Target, the DUF4253 domain-containing protein from Actinomycetes: MAIDIVFFLAPDDETAAETRPNGPGPALTSVTFHSFDPDDAVVEWELYFEAPCRELPPLEQLYKRDWPRYVAPLLNDGIGVFAVSEKLTSALADAGPSELRELTARWTERLRLAGEDDMTDDDPPAILEGVAQLAATAHSADGCLGLYCWHY

Starting minibinder: MSKEELKELMKEIHRKIRLVLYSKKIEGMSIREKHRVIRRIKRTILKDEEGLEKAKEIIKKVYDDETYEKLLKLLNQDKEARRRRKKIEEEEQ

A model of the two together, with the target as the first chain:
């Protein structure tokens, strides 16, 4: 196991930031994945929902976008905690099966072109399904929970 | 050393690999580009036994020969820990 990526629910930024040293504990609802770049992933997913289409945009468009908001800063050990934006959380929560399949296909193509499709232990459909389920839970909590990502 | 102690040693070696890669400045890169390069190097060197050799030229290009040698030392420590853990697991069968 080389890299842990944990998407999780927390009531606020302070609670999410406190997970930095060891990751979210069992009291916080979470899903764990491995071996992709979660900060780039959420930016890619945001780009899809802003202008849904099957065609993969140039990588330059991804890199012009802001990074996710880090609630615990990314330091020289590579550990960080970022918030998934409310806009993306809502989009994932509201996405129908056809939108998730199209996003999944587009993101899978991005990973293939980057040579990363053989490095992750999890497949993109399972990743997006898991994160979308968390987003739906956060969305139904009516502002009481946010979606975050811890990565190591 | 116990099986659990060897797991913790391997985790600490992996943390040191990350610190080596993250602690050094990479000329002409934004922080985002630096993290992406580091993640790819780390994945390459940890994926299989030949990973460090496969990443050698990019490590020397992006960093320097000293960084490559430090990573080689850490990976040899990781190989020793993995061998000892495997030996303990075989004895428990």
């Amino acid at each position: 196991m080389a890299i842990d990526i944990v998407f999780f629910l927390a009531p606020d930024d302070e609670t999410a930031a406190e997970t930095r040293p060891n990751g979210p504990g069992p009291a916080l609802t979470s899903v764990t994945f491995h071996s992709f770049d979660p900060d780039d992933a959420v930016v890619e997913w945001e780009l899809y929902f802003e202008a849904p289409c099957r065609e993969l945009p140039p990588l330059e468009q991804l890199y012009k976008r802001d990074w996710p908001r880090y609630v615990a800063p990314l330091l020289n050990d590579g550990i960080g905690v970022f918030a998934v934006s409310e806009k993306l959380t809502s989009a994932l929560a509201d996405a129908g099966p056809s939108e998730l399949r199209e996003l999944t296909a587009r993101w899978t193509e991005r990973l293939r072109l980057a040579g990363e499709d053989d490095m992750t232990d999890d497949d993109p459909p399972a990743i997006l399904e898991g994160v979308a389920q968390l987003a739906a839970t956060a969305h139904s909590a009516d502002g009481c929970l946010g979606l975050y990502c811890w990565h190591y | 050393m116990s099986k659990e102690e060897l797991k913790e040693l391997m985790k600490e070696i992996h943390r040191k690999i990350r610190l080596v890669l993250y602690s050094k400045k990479i000329e002409g890169m934004s922080i985002r580009e630096k993290h992406r390069v580091i993640r790819r190097i780390k994945r390459t060197i940890l994926k299989d036994e030949e990973g460090l050799e496969k990443a050698k030229e990019i490590i020397k290009k992006v960093y320097d020969d000293e960084t490559y040698e430090k990573l080689l030392k850490l990976l040899n420590q990781d190989k020793e820990a993995r061998r000892r853990r495997k030996k303990i697991e075989e004895e428990e069968q």

All structures and binding effects described here are predictions from computer-modelled interfaces, not measurements.

## Variant 1: H14F

In the starting design, the first template, H14 on helix 1 only grazed target M1. The variant scored above it and became the template. F14 packed against M1, and in a shifted pose binder R18 and K42 gained hydrogen bonds to target Y152, while binder I31 met target W67. A nonpolar ring probably suits methionine better than polar histidine does.

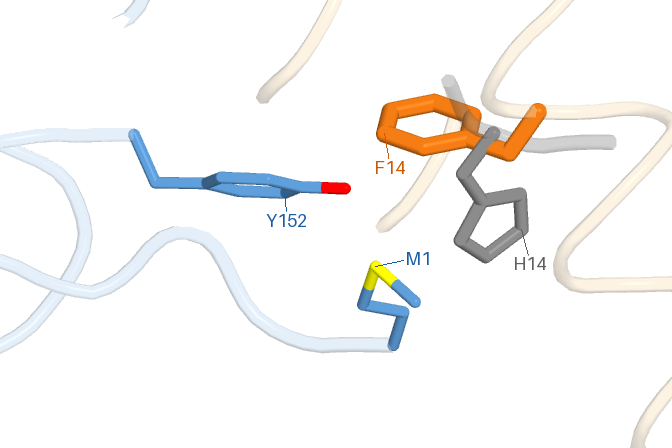
H14F near target M1 and Y152, with the old side chain in gray, the new one in orange and target residues in blue. Only one of the repeated predictions is pictured each time, with dashes for its possible hydrogen bonds; the text follows the consensus of the predictions, so the two can differ.

## Variant 2: R40Q

R40, on binder helix 2, formed a salt bridge with target E116. Glutamine scored far below the template. The binder could no longer be placed reliably, which suggests that a neutral amide cannot replace this charge pair.

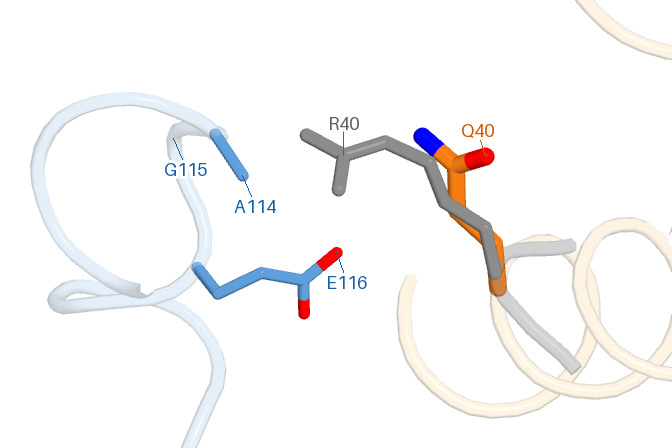
R40Q laid onto the template's pose, beside target A114, G115 and E116.

## Variant 3: R18K+R39H

Binder R18, on helix 1, lay against target Y152 and hydrogen-bonded to it, while R39, on helix 2, paired with target D37 and D39. Together the substitutions scored far below the template, with no dependable pose. Histidine is mostly uncharged and lysine has fewer hydrogen-bond donors than arginine, so either could be responsible.

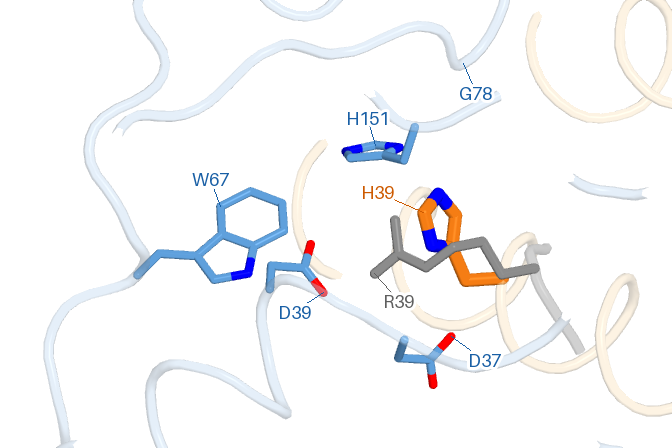
R39H overlaid on the template's pose, near target D37, D39 and W67.

## Variant 4: R43K+L46A

On helix 2, R43 formed salt bridges with target D37 and E116 and touched I3 and S35. Binder L46 rested on target M1 and A2. This variant scored below the template, and its placement was uncertain. Losing arginine's broad charged tip, leucine's bulk or both may have mattered.

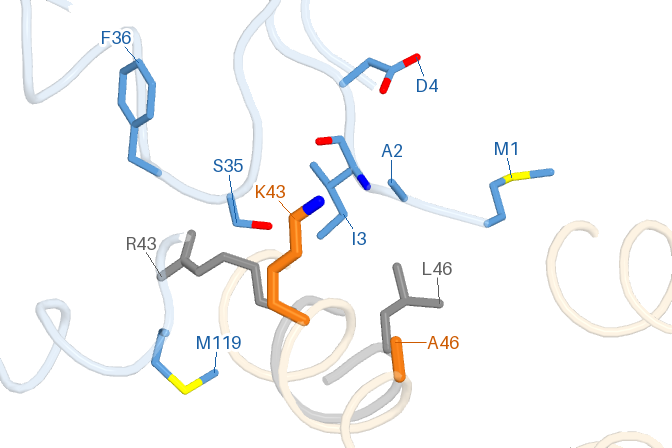
R43K+L46A on the template's pose, with target M1, A2, I3 and S35.

## Variant 5: R39F

Binder R39, the partner of target D37 and D39, was now replaced alone. The result scored below the template. No reliable pose emerged, plausibly because an uncharged ring offers little to neighboring carboxylates.

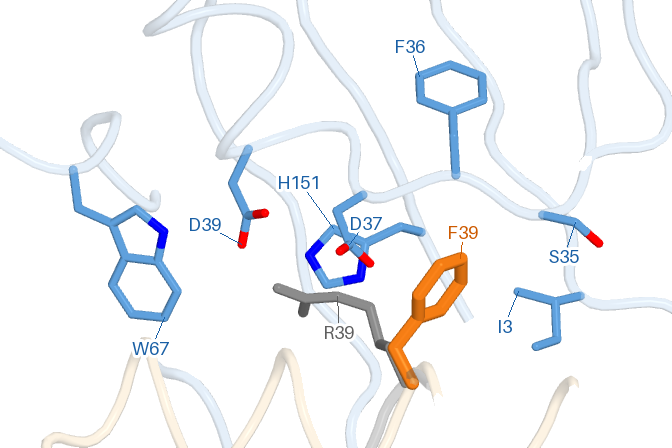
R39F superimposed on the template's pose, near target D37, D39 and H151.

## Variant 6: R18K+L46I

Binder R18 contacted target Y152, and binder L46 contacted target M1 and A2. Although both substitutions were conservative, the pair scored far below the template and left the pose unresolved. R18K was shared with variant 3, making it a suspect, but it was never tested alone.

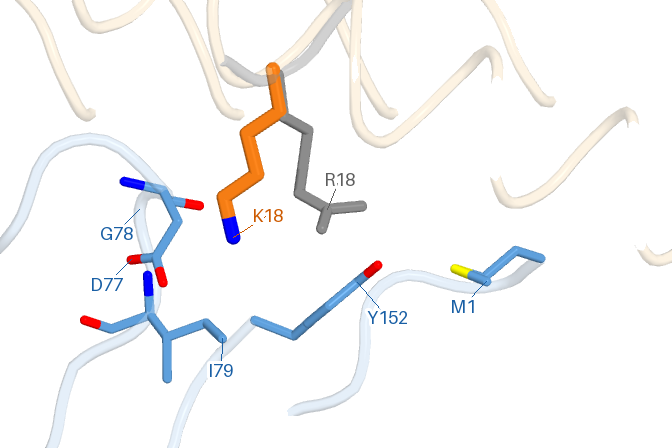
R18K laid onto the template's pose, near target D77, G78 and Y152.

## Variant 7: K47L

K47, on helix 2, held target D118 through a salt bridge and a hydrogen bond to its backbone. With leucine there, the design scored far below the template and had no trustworthy pose. A leucine side chain can make neither interaction, which likely explains the drop.

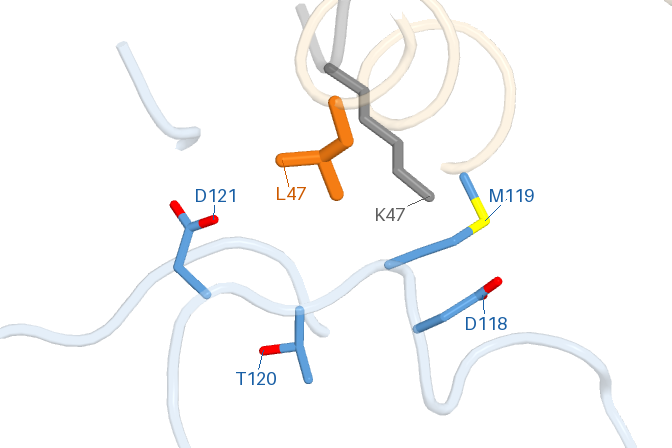
K47L beside target D118, M119, T120 and D121.

## Variant 8: R39F+K42L

Binder R39 paired with target D37 and D39. One turn along helix 2, K42 touched target I3 and hydrogen-bonded to the backbone of target Y152. The combination scored far below the template, without a settled pose. Since R39F alone had cost less, K42L probably added a penalty, perhaps by removing that hydrogen bond.

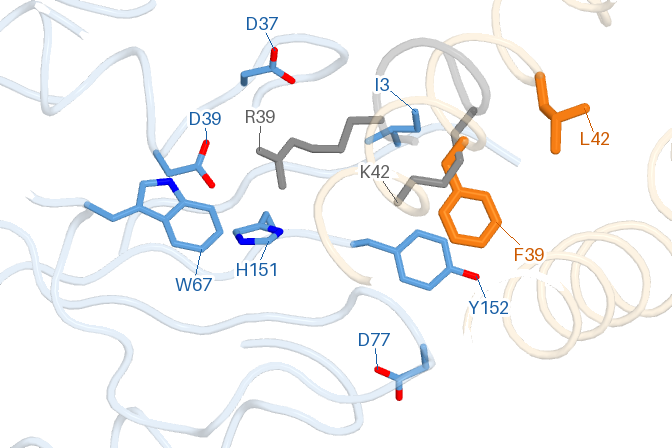
R39F+K42L on the template's pose, with target I3, D37, D39 and Y152.

## Variant 9: R18H

Binder R18 packed against and hydrogen-bonded to target Y152. Histidine scored far above the template and was carried forward with H14F. H18 lay against target D77 and G78 instead, while binder K11 took up contact with Y152 and formed a salt bridge with target D4. Binder R15 also reached D77, although binder Y22 and R36 gave up some contacts. A compact ring may fit this target loop better than a long, flexible cation.

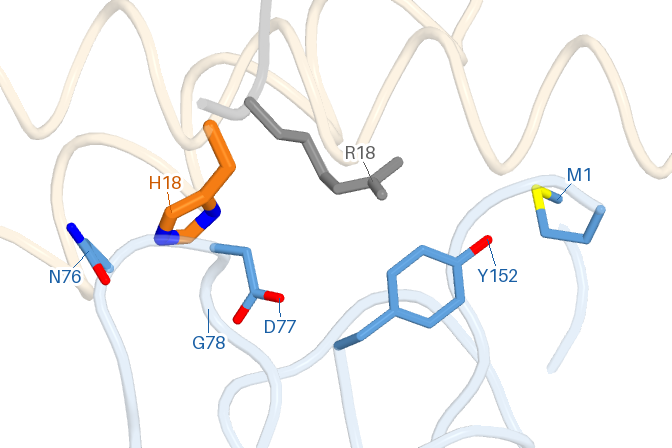
R18H among target N76, D77, G78 and Y152.

## Variant 10: R32K+D78F

R32, on helix 2, paired with target D40, hydrogen-bonded to the backbone of target R65 and leaned on target W67. Binder D78, on helix 4, had no consistent target contact. The variant scored above the template and replaced it. K32 kept the R65 and W67 contacts but not the salt bridge, and F78 just brushed target A2. Binder K7 gained a salt bridge with target D4, and binder R36 and R43 gained packing on target W67 and M119, respectively. These indirect gains may explain the result, but neither substitution can be credited alone.

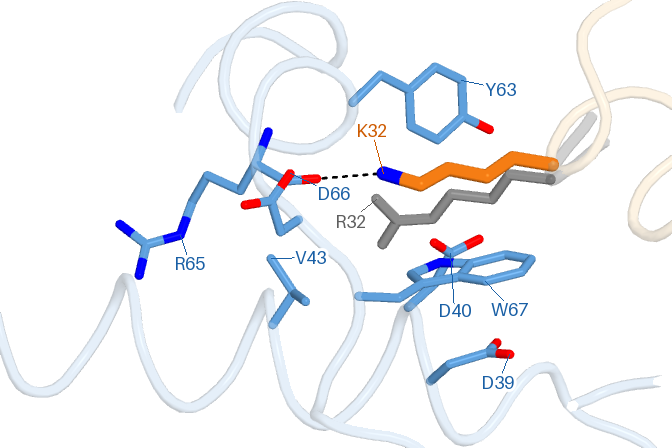
R32K near target D40, R65 and W67.

## Variant 11: R15K

R15, on helix 1, lay against target D77 and I79. Lysine scored about level with the template and was not adopted. It retained only the I79 contact, and binder K7 lost its bridge to target D4. Either long, positive side chain appears adequate here.

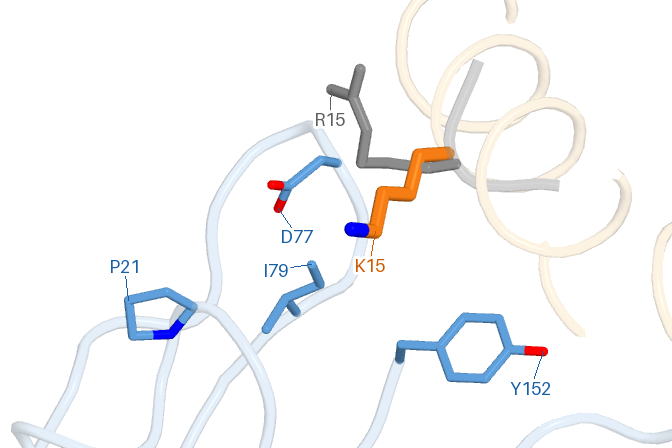
R15K beside target D77, I79 and Y152.

## Variant 12: K32I+R43K

Binder K32 engaged the target's R65 backbone and W67, while binder R43 bridged target D37 and E116 and touched S35 and M119. This pair scored far below the template. I32 lost the hydrogen bond and scarcely reached W67. K43 formed salt bridges with target D37, D40 and E116 but left S35 and M119. Added charge pairing apparently did not offset the losses, though the two substitutions' effects cannot be separated.

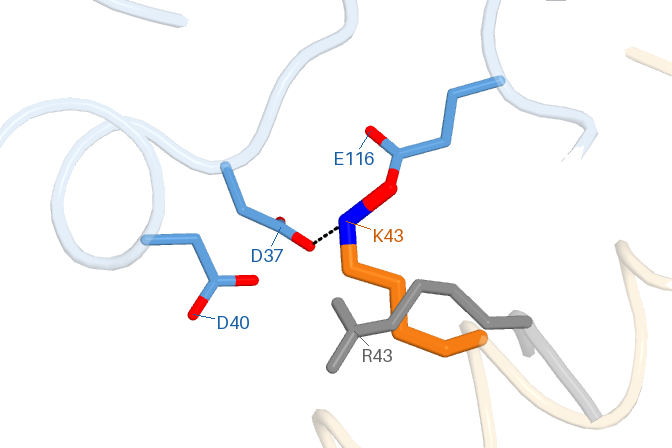
R43K near target D37, D40 and E116, with the template laid onto the variant's pose.

## Variant 13: H35L

H35, on helix 2, sat against target W67 and L74. The leucine variant scored below the template. L35 kept only W67, and helix 1 gained contacts with target M1 and G78 but lost its salt bridges to target D4. Histidine's flat ring may fit here better than a branched, more hydrophobic side chain.

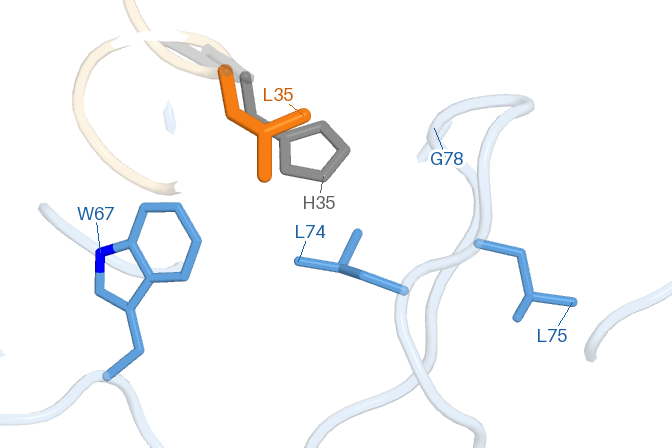
H35L beside target W67, L74 and L75.

## Variant 14: K32Y+R36I

Binder K32 contacted target R65 and W67. Its helix 2 neighbor R36 paired with target D40 and lay against target Y63 and W67. The double substitution scored far below the template. The binder adopted a different pose in which both new residues touched only W67, suggesting that nonpolar packing alone does not anchor this region.

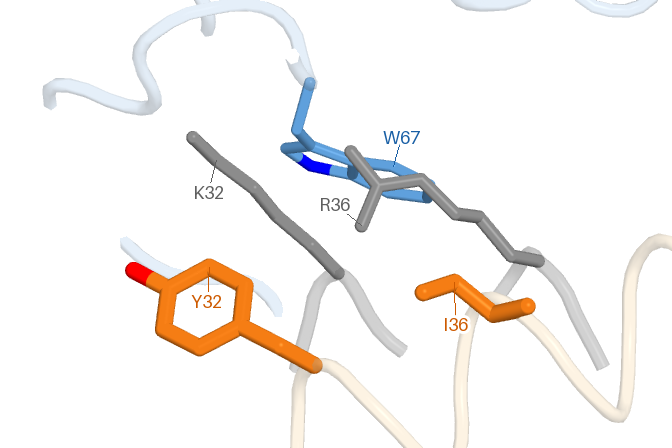
K32Y+R36I near target W67, with the template overlaid on the variant's pose.

## Variant 15: K7E+L19K

On helix 1, K7 touched target M1 and paired with target D4, while L19 rested on target N76 and D77. The design scored far below the template. E7 only skimmed M1, K19 had no lasting contact, and binder K11 also lost D4. Repulsion between E7 and D4, lost leucine packing or both could account for this.

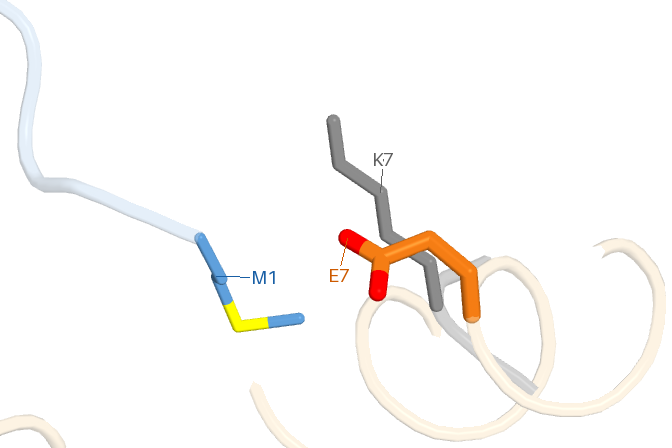
K7E near target M1, with the template laid onto the variant's pose.

## Variant 16: R85F

R85, on helix 4, made only glancing contact with target M1. Phenylalanine scored far below the template. F85 found no steady partner, and helix 1 exchanged several contacts, losing its bridges to target D4. The contacts at position 85 itself do not explain so large a drop.

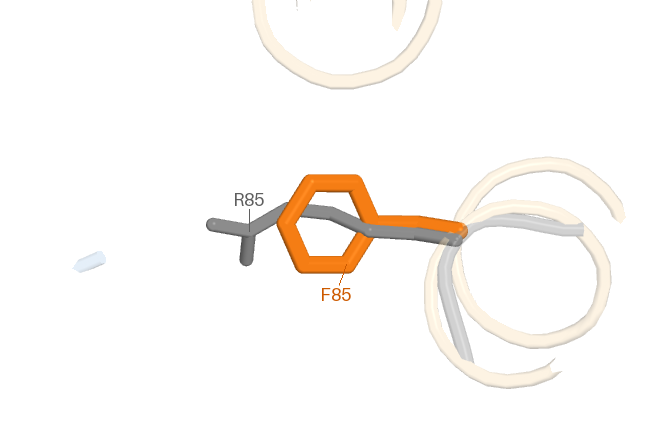
R85F with the template laid onto the variant's pose and no target residue close enough to draw.

## Variant 17: L19H+R36K

Binder L19 packed against target N76 and D77, and binder R36 engaged target D40, Y63 and W67. These substitutions scored far below the template. In a shifted pose, H19 made no stable contact, K36 kept only W67, and the bridges to target D4 disappeared. Either change may have mattered, but keeping a positive charge at position 36 did not preserve the pairing with D40.

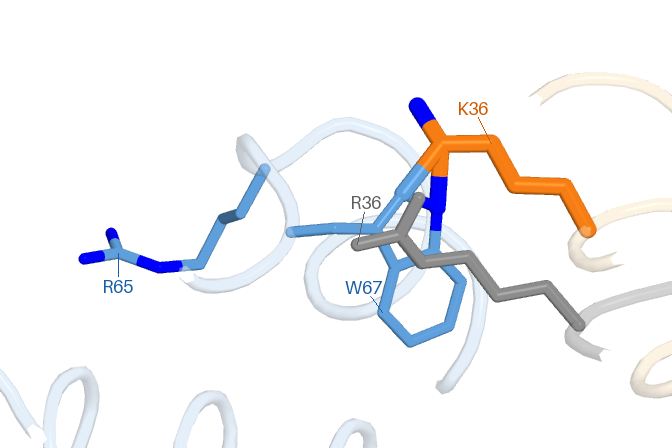
R36K near target R65 and W67, with the template superimposed on the variant's pose.

## Variant 18: K32R+H35R

Binder K32 hydrogen-bonded to the target's R65 backbone, binder H35 touched target L74, and both lay on target W67. The variant scored far below the template. In a different pose, both arginines touched W67, and R35 paired with target D39 and hydrogen-bonded to target Y70 and H151. Earlier templates had carried R32, so H35R seems the likelier cause, although it was not isolated.

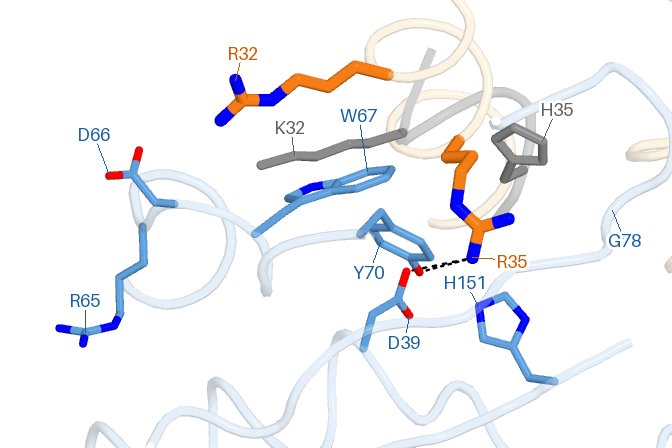
K32R+H35R among target D39, R65, W67, Y70 and H151.

## What the predictions favor

The best design was variant 10, which carried H14F+R18H+R32K+D78F and scored far above the start, with a confidently modelled interface.

Final sequence: MSKEELKELMKEIFRKIHLVLYSKKIEGMSIKEKHRVIRRIKRTILKDEEGLEKAKEIIKKVYDDETYEKLLKLLNQFKEARRRRKKIEEEEQ

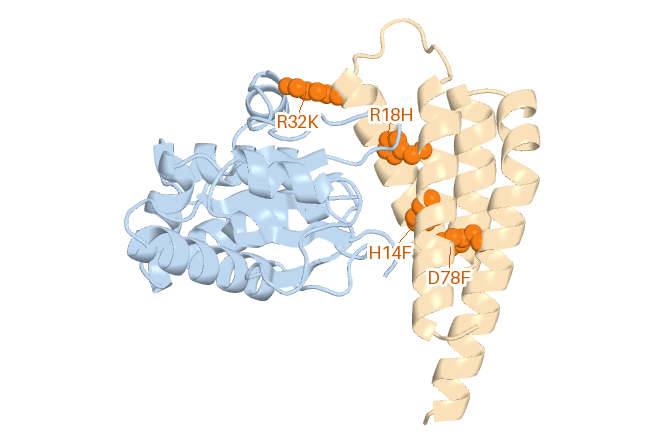
The final complex, with the target in pale blue, the binder in pale orange and the side chains that differ from the start as orange spheres.

The predictions favor two binder helices that present positive side chains to the target's acidic residues. On helix 2, R36 pairs with target D40, R39 with D37 and D39, R40 with E116, R43 with D37 and E116, and K47 with D118. Single substitutions support the need for charge at binder positions 39, 40 and 47. On helix 1, K7 and K11 share target D4, although the K7 bridge could be lost with little effect.

Between these charges, the modelled interface favors close fit: phenylalanine at binder position 14 against the target's N-terminus, and a compact histidine at 18, beside L19, against the target's N76 to G78 loop. Around target W67, it favors histidine at binder position 35 and, less certainly, a residue at 32 that can hydrogen-bond to the target's R65 backbone. Binder position 15 accepts arginine or lysine.

The predictions argue against neutralizing the helix 2 charges, assuming that lysine can replace arginine everywhere, or treating a peripheral binder residue such as R85 as free to change. New polar contacts are also a poor trade when they come with the loss of the established pose.